Side-chain preferences of a minibinder against a bacterial mRNA interferase

A valine on a β-strand of this bacterial mRNA interferase offers a binder a hydrophobic foothold, with a proline-bearing helix just beyond it and charged residues around the margins. The binder here is a helical miniprotein of 68 residues. All structures and binding outcomes are predictions from modeled complexes of the two proteins, not measurements.

The target sequence is MAFVVKGSLVWVSLDPARGAEVPKTRPCIIVSRTEANDVSSTVTIVPLSSVTGRAADRLVQPLLSAKDTRLSKDSRALCDQVRSIDKGRIRDTVGVLSPELLGRIDRGLILHLELEGYVTL

The starting binder is ESEELRIFRAAVRKYATKLARGLRKLPLPEAEKIYNKYLRYFLRKYPEPALQKILRETFREVWEEFKQ

The two are predicted to dock like this:
Amino acid sequence: MAFVVKGSLVWVSLDPARGAEVPKTRPCIIVSRTEANDVSSTVTIVPLSSVTGRAADRLVQPLLSAKDTRLSKDSRALCDQVRSIDKGRIRDTVGVLSPELLGRIDRGLILHLELEGYVTL
Amino acid sequence: ESEELRIFRAAVRKYATKLARGLRKLPLPEAEKIYNKYLRYFLRKYPEPALQKILRETFREVWEEFKQ
């Protein structure tokens, strides 16, 4: 069952097509509107990646500390990899980000998609 | 209560319920902190007193049900 709000941190199966190996899951933030998440077969996510160096663009890939996510390692939210997924790919719910942390991801999406002129900041 | 306010209240209840469910695995004090941050966020978004009353009442009702 995949009833989620915008800001939910979830484990998602993103890449089962490679090889015969067990499909890998990645932590992802739900960024689609909560109202749409109920009725659509899909949701929109921003995947997280563990920190391996400096981000190419810190505003588009904001840092999320392990404390804030309750994951084992610091992560970056890769707003430039925003994508739609089938809700059936959601494996488990971790929690919900605070509105402030979600706002940093929203800003990353606004910058990535060049929407600044359409929003009041 | 007007039909517009009933629709808003139903939408708020659905949202607050999903939010609480999304927080279910967190320790209760931390979950409550985030839940109340979302209430404050919505109170800023909807300044009309009638809507704010609905937000406060509905978030409180849902949280009390969730804690049980």

That valine is target Val96, and the binder covers it with Leu19 and Leu23 from helix 1 and Tyr38 from helix 2. The loop between these helices reaches target Arg70 and Asp92. Each variant carries edits to the binder and is compared with the parent, meaning the best design up to that point.

With R24I/K25D, predicted affinity decreases. In the parent, Arg24 at the end of helix 1 only grazes target Thr93, while Lys25 in the loop forms a salt bridge with target Asp92. The variant cannot be placed reliably on the target. Setting one carboxylate against another is a plausible cause, though the two edits cannot be separated.

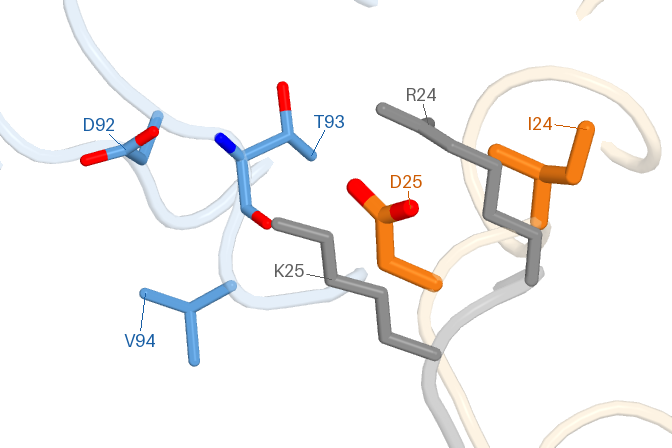
R24I/K25D near target Asp92, Thr93 and Val94, with old side chains in gray, new ones in orange and target residues in blue. Here and below, any dashes link polar atoms that lie close in one sampled model; the text counts only contacts that most of the models share.

L19A/K25Y is expected to reduce affinity sharply. Alanine removes most of the side chain that Leu19 lays against target Val96, and tyrosine cannot replace the charge that Lys25 offers target Asp92. No dependable binding geometry emerges, so either loss, or both, could be responsible.

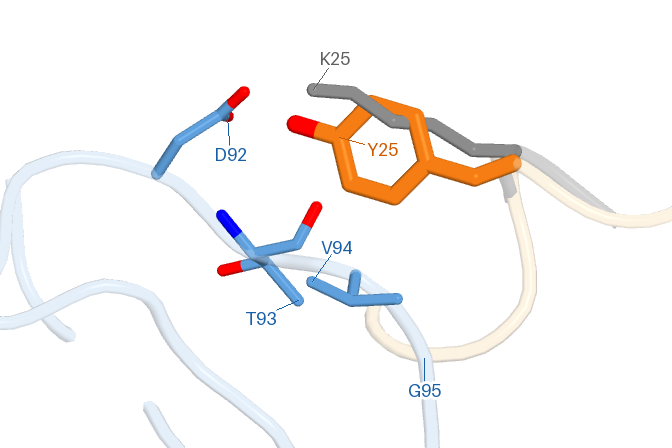
K25Y beside target Asp92 through Gly95, with the variant superimposed on the parent's pose.

The single edit I34T lowers predicted affinity. Ile34, on helix 2, makes only glancing contact with target Val96, Leu97 and Ser98, and the variant's placement is uncertain, so the contacts explain little. A smaller, polar residue may be a poorer neighbor for the hydrophobic cluster, or may support the helix less well.

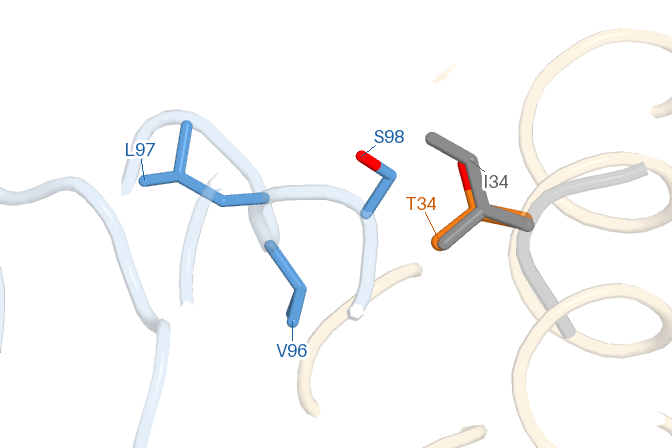
I34T next to target Val96, Leu97 and Ser98.

For R24Y/Y38E, the predicted decrease in affinity is large. The parent's Tyr38 rests against target Val96, Ser98 and Pro99 and hydrogen-bonds to the backbone of Leu97, whereas Arg24 is peripheral. Replacing an aromatic ring with a charge on that largely nonpolar surface looks the likelier problem, but the edits come together and the variant has no trustworthy pose.

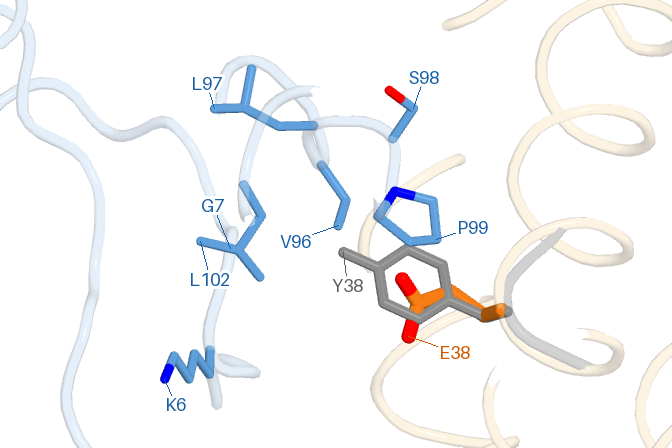
Y38E among target Val96, Leu97, Ser98, Pro99 and Leu102, with the variant overlaid on the parent's pose.

Y38W is expected to enhance affinity greatly. Tryptophan preserves the hydrogen bond to the target's Leu97 backbone and the packing against Ser98 and Pro99, and it exchanges contact with Val96 for contact with Leu102. On helix 1, binder Tyr15 and Lys18 also pick up target Val5. The larger indole seems to fill the junction of strand and helix better while still supplying a hydrogen-bond donor. This variant becomes the parent.

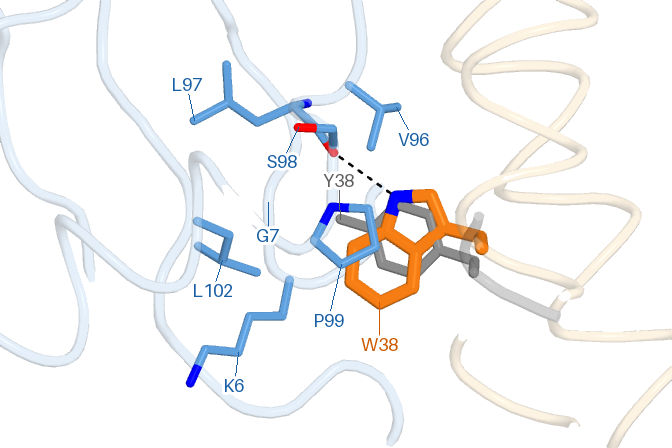
Y38W with target Val96, Leu97, Ser98, Pro99 and Leu102.

Predicted affinity decreases with L23Q. Like leucine, glutamine lies against target Val96, and it adds a hydrogen bond to that residue's backbone, while binder Ile34 gains contact with target Ser98. The added contacts do not account for the result. Perhaps stripping water from an amide costs more than the hydrogen bond returns, and Leu23 stays.

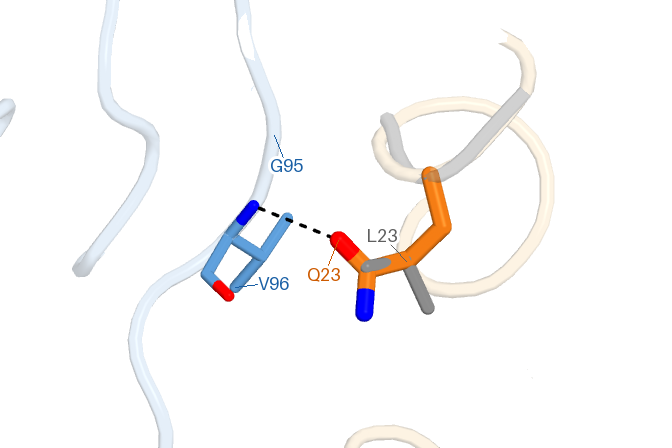
L23Q against target Gly95 and Val96.

R21I brings a steep decrease in predicted affinity. In the parent, Arg21 on helix 1 leans on Phe3 in a target loop, whereas isoleucine finds no lasting contact. A short, β-branched side chain probably cannot reach the ring as the long, flexible arginine does.

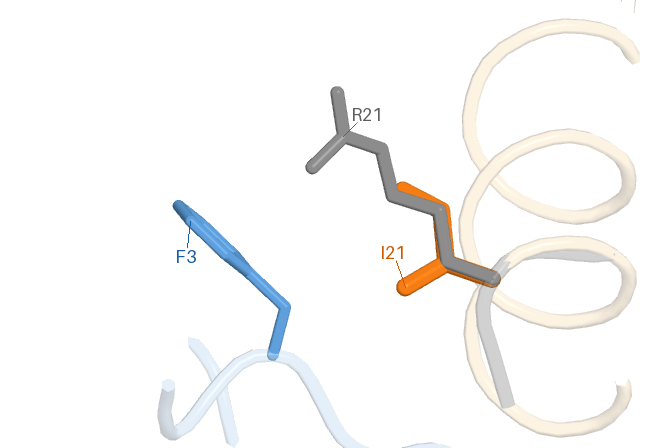
R21I and target Phe3.

The pair L19I/G22N is expected to reduce affinity severely. Both positions lie on helix 1, where Leu19 covers target Val96 and Gly22 skims target Thr93, Gly95 and Val96. The variant settles into no reliable pose. Glycine may permit a close approach that asparagine obstructs, and isoleucine may fit the valine less well, but neither edit is tested alone.

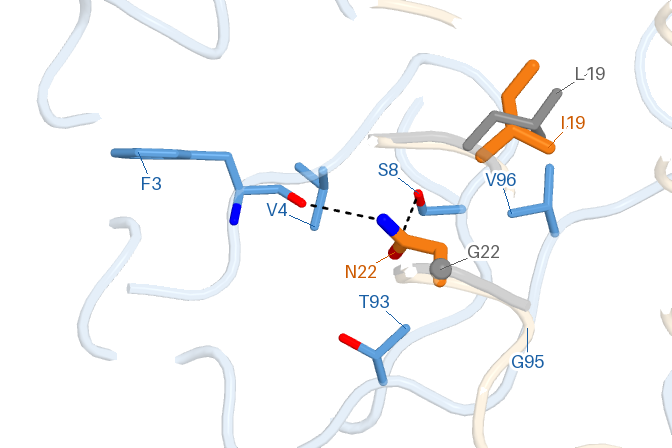
L19I/G22N facing target Phe3, Thr93, Gly95 and Val96.

With Y15W, predicted affinity falls. Tyr15 on helix 1 touches both Val5 and Thr34 of the target, and tryptophan retains only Thr34. The bulkier ring apparently cannot lie against both at once, so the parent keeps its tyrosine.

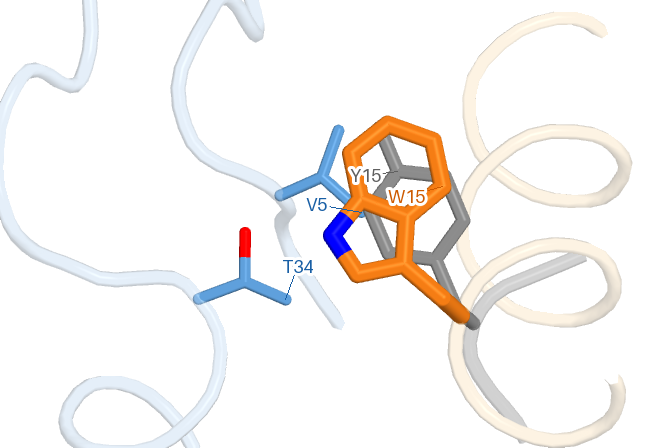
Y15W near target Val5 and Thr34.

R21E/L26M increases predicted affinity. Glu21 maintains the packing against target Phe3, and in the loop Met26 keeps leucine's contact with target Arg70 while extending to Gly95. Elsewhere, binder Lys18 shifts its packing from target Val5 to Asp38, binder Ile34 meets target Ser98, and binder Pro27 leaves target Arg70. Neither edit can take sole credit. Since both arginine and glutamate reach Phe3 and isoleucine does not, shape may matter more than charge at position 21. Both edits are carried forward.

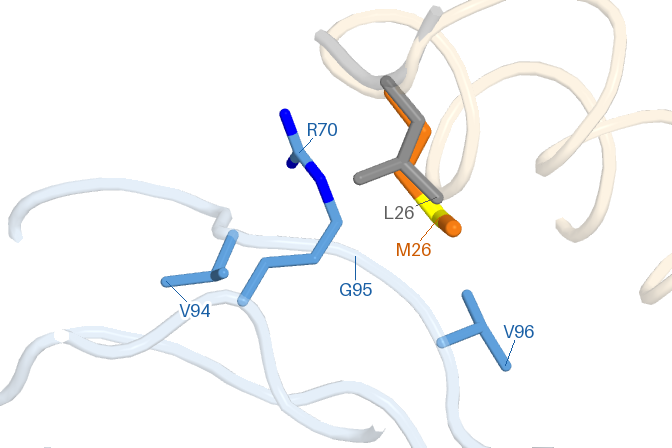
L26M beside target Arg70, Val94, Gly95 and Val96.

K18A is expected to enhance affinity. Lys18 on helix 1 lies against target Asp38 and forms a salt bridge with it, and alanine gives this up to touch target Phe3. Binder Leu19 gains target Val5, while binder Ile34 loses target Ser98. An exposed salt bridge is often worth little in water, and a small, helix-favoring residue may let helix 1 sit more snugly on the nonpolar surface. This variant is the new parent.

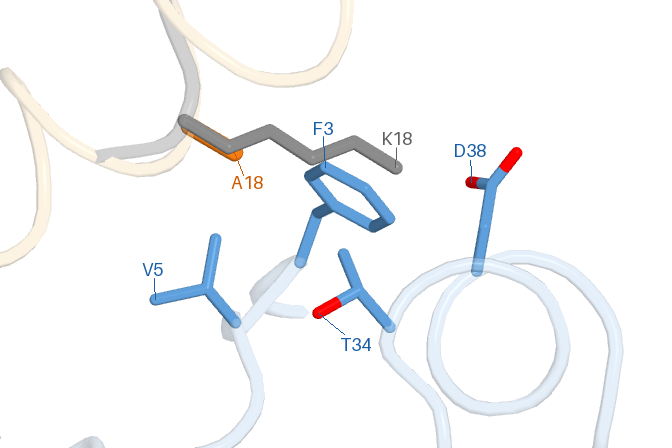
K18A with target Phe3, Val5, Thr34 and Asp38.

Y41V leaves predicted affinity about the same. At this helix 2 position, valine touches target Pro99 as tyrosine does, and binder Lys37 gains a salt bridge with target Glu100. The aromatic ring appears dispensable, unless the new bridge offsets its loss. The parent retains Tyr41.

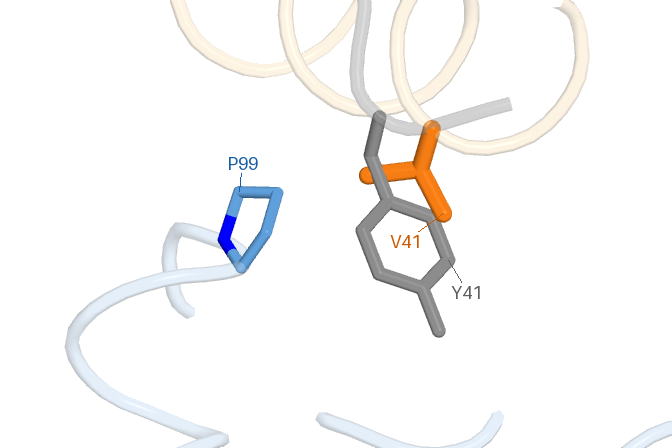
Y41V next to target Pro99.

Predicted affinity holds roughly steady with K37S. Lys37 on helix 2 rests on target Pro99, and so does the much shorter serine, which suggests that the contact needs only the atoms nearest the backbone. The edit is not kept.

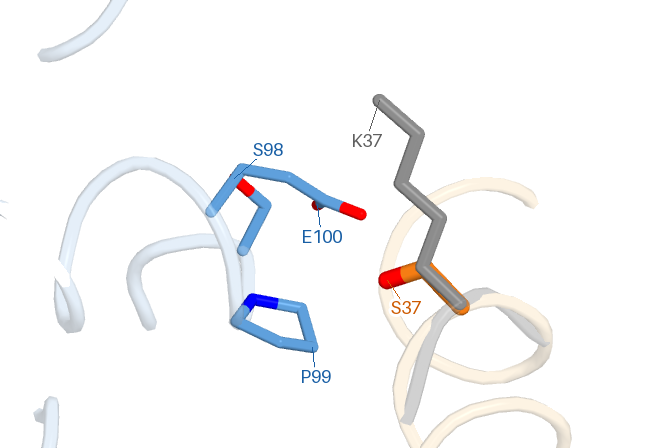
K37S near target Ser98, Pro99 and Glu100.

K37A is expected to make little difference to affinity. A methyl group is enough to preserve the contact with target Pro99, so neither a charge nor a hydroxyl seems necessary. The parent is unchanged.

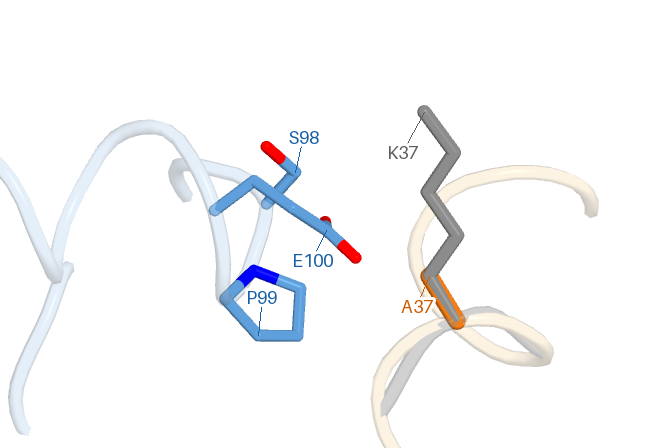
K37A alongside target Ser98, Pro99 and Glu100.

For K37R, there is no appreciable change in predicted affinity. Arginine also lies against target Pro99 and gains no salt bridge with nearby Glu100. The position looks indifferent to length and charge among the residues tried, and Lys37 remains.

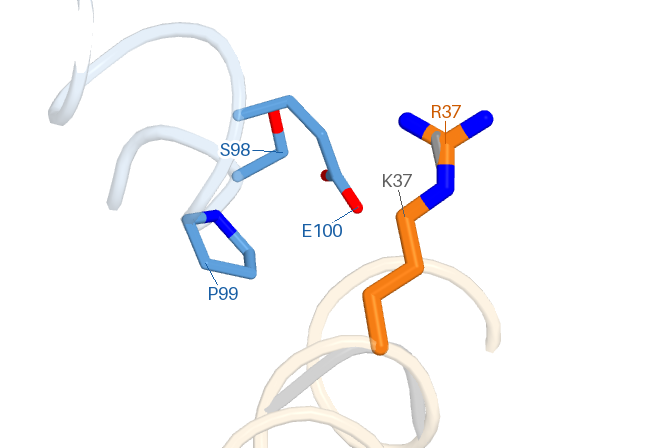
K37R opposite target Ser98, Pro99 and Glu100.

W38F decreases predicted affinity. Phenylalanine touches target Val96 and Pro99 but loses tryptophan's contacts with Ser98 and Leu102, and it has no donor for the Leu97 backbone. Binder Tyr41 also comes off target Pro99, although binder Lys37 gains a salt bridge with target Glu100. Of the three aromatics, only tryptophan both makes the hydrogen bond and reaches Leu102, which probably explains its advantage.

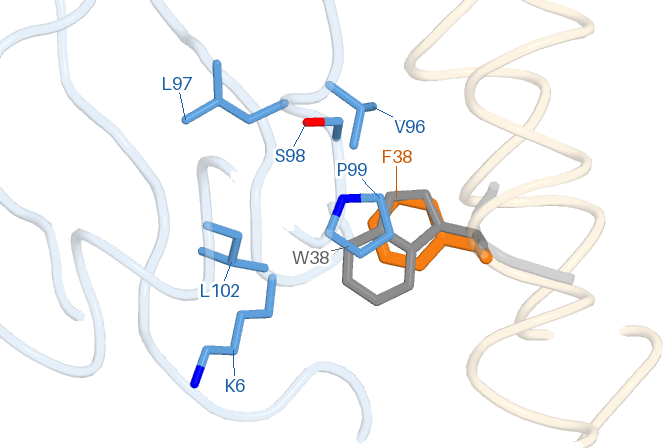
W38F among target Val96, Leu97, Ser98, Pro99 and Leu102.

The best design overall carries K18A/R21E/L26M/Y38W. Its interface is modeled with confidence, and its predicted affinity is far higher than that of the starting binder.

Its sequence is ESEELRIFRAAVRKYATALAEGLRKMPLPEAEKIYNKWLRYFLRKYPEPALQKILRETFREVWEEFKQ

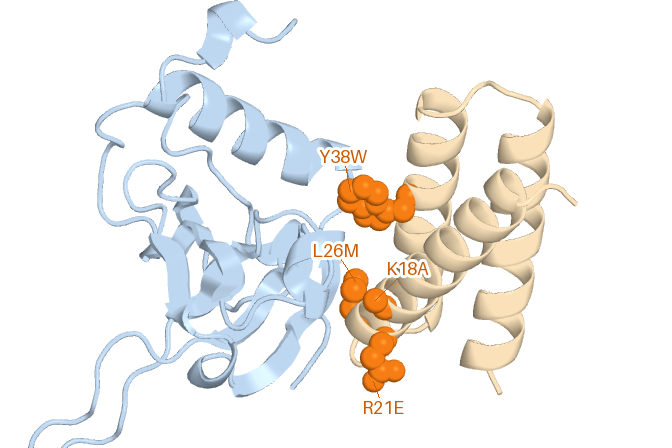
The whole final complex, with the target in pale blue, the binder in pale orange and the side chains that differ from the start as orange spheres.

The predictions favor a binder that covers the target's nonpolar surface from Phe3 and Val5 across Val96 to Pro99 and Leu102. The clearest preference is for tryptophan at binder position 38, where it combines broad packing with a hydrogen bond to the target backbone. On helix 1 they favor tyrosine at 15, alanine over lysine at 18, leucines at 19 and 23 over target Val96, and a flexible side chain at 21. Gly22 and Ile34 are best left in place, although the evidence for Leu19 and Gly22 comes only from paired edits.

Around the rim, the favored design pairs binder Lys14 with target Asp38, binder Lys25 with target Asp92, and binder Glu30 with target Arg70. Its Met26 lies against target Arg70 and Gly95, with a predicted benefit seen only together with Glu21. Binder positions 37 and 41, beside target Pro99, tolerate every replacement tried. The predictions argue against polar residues at 23 and 34, isoleucine at 21, a larger ring at 15, a smaller ring at 38 and, more tentatively, an acidic residue at 25 or 38.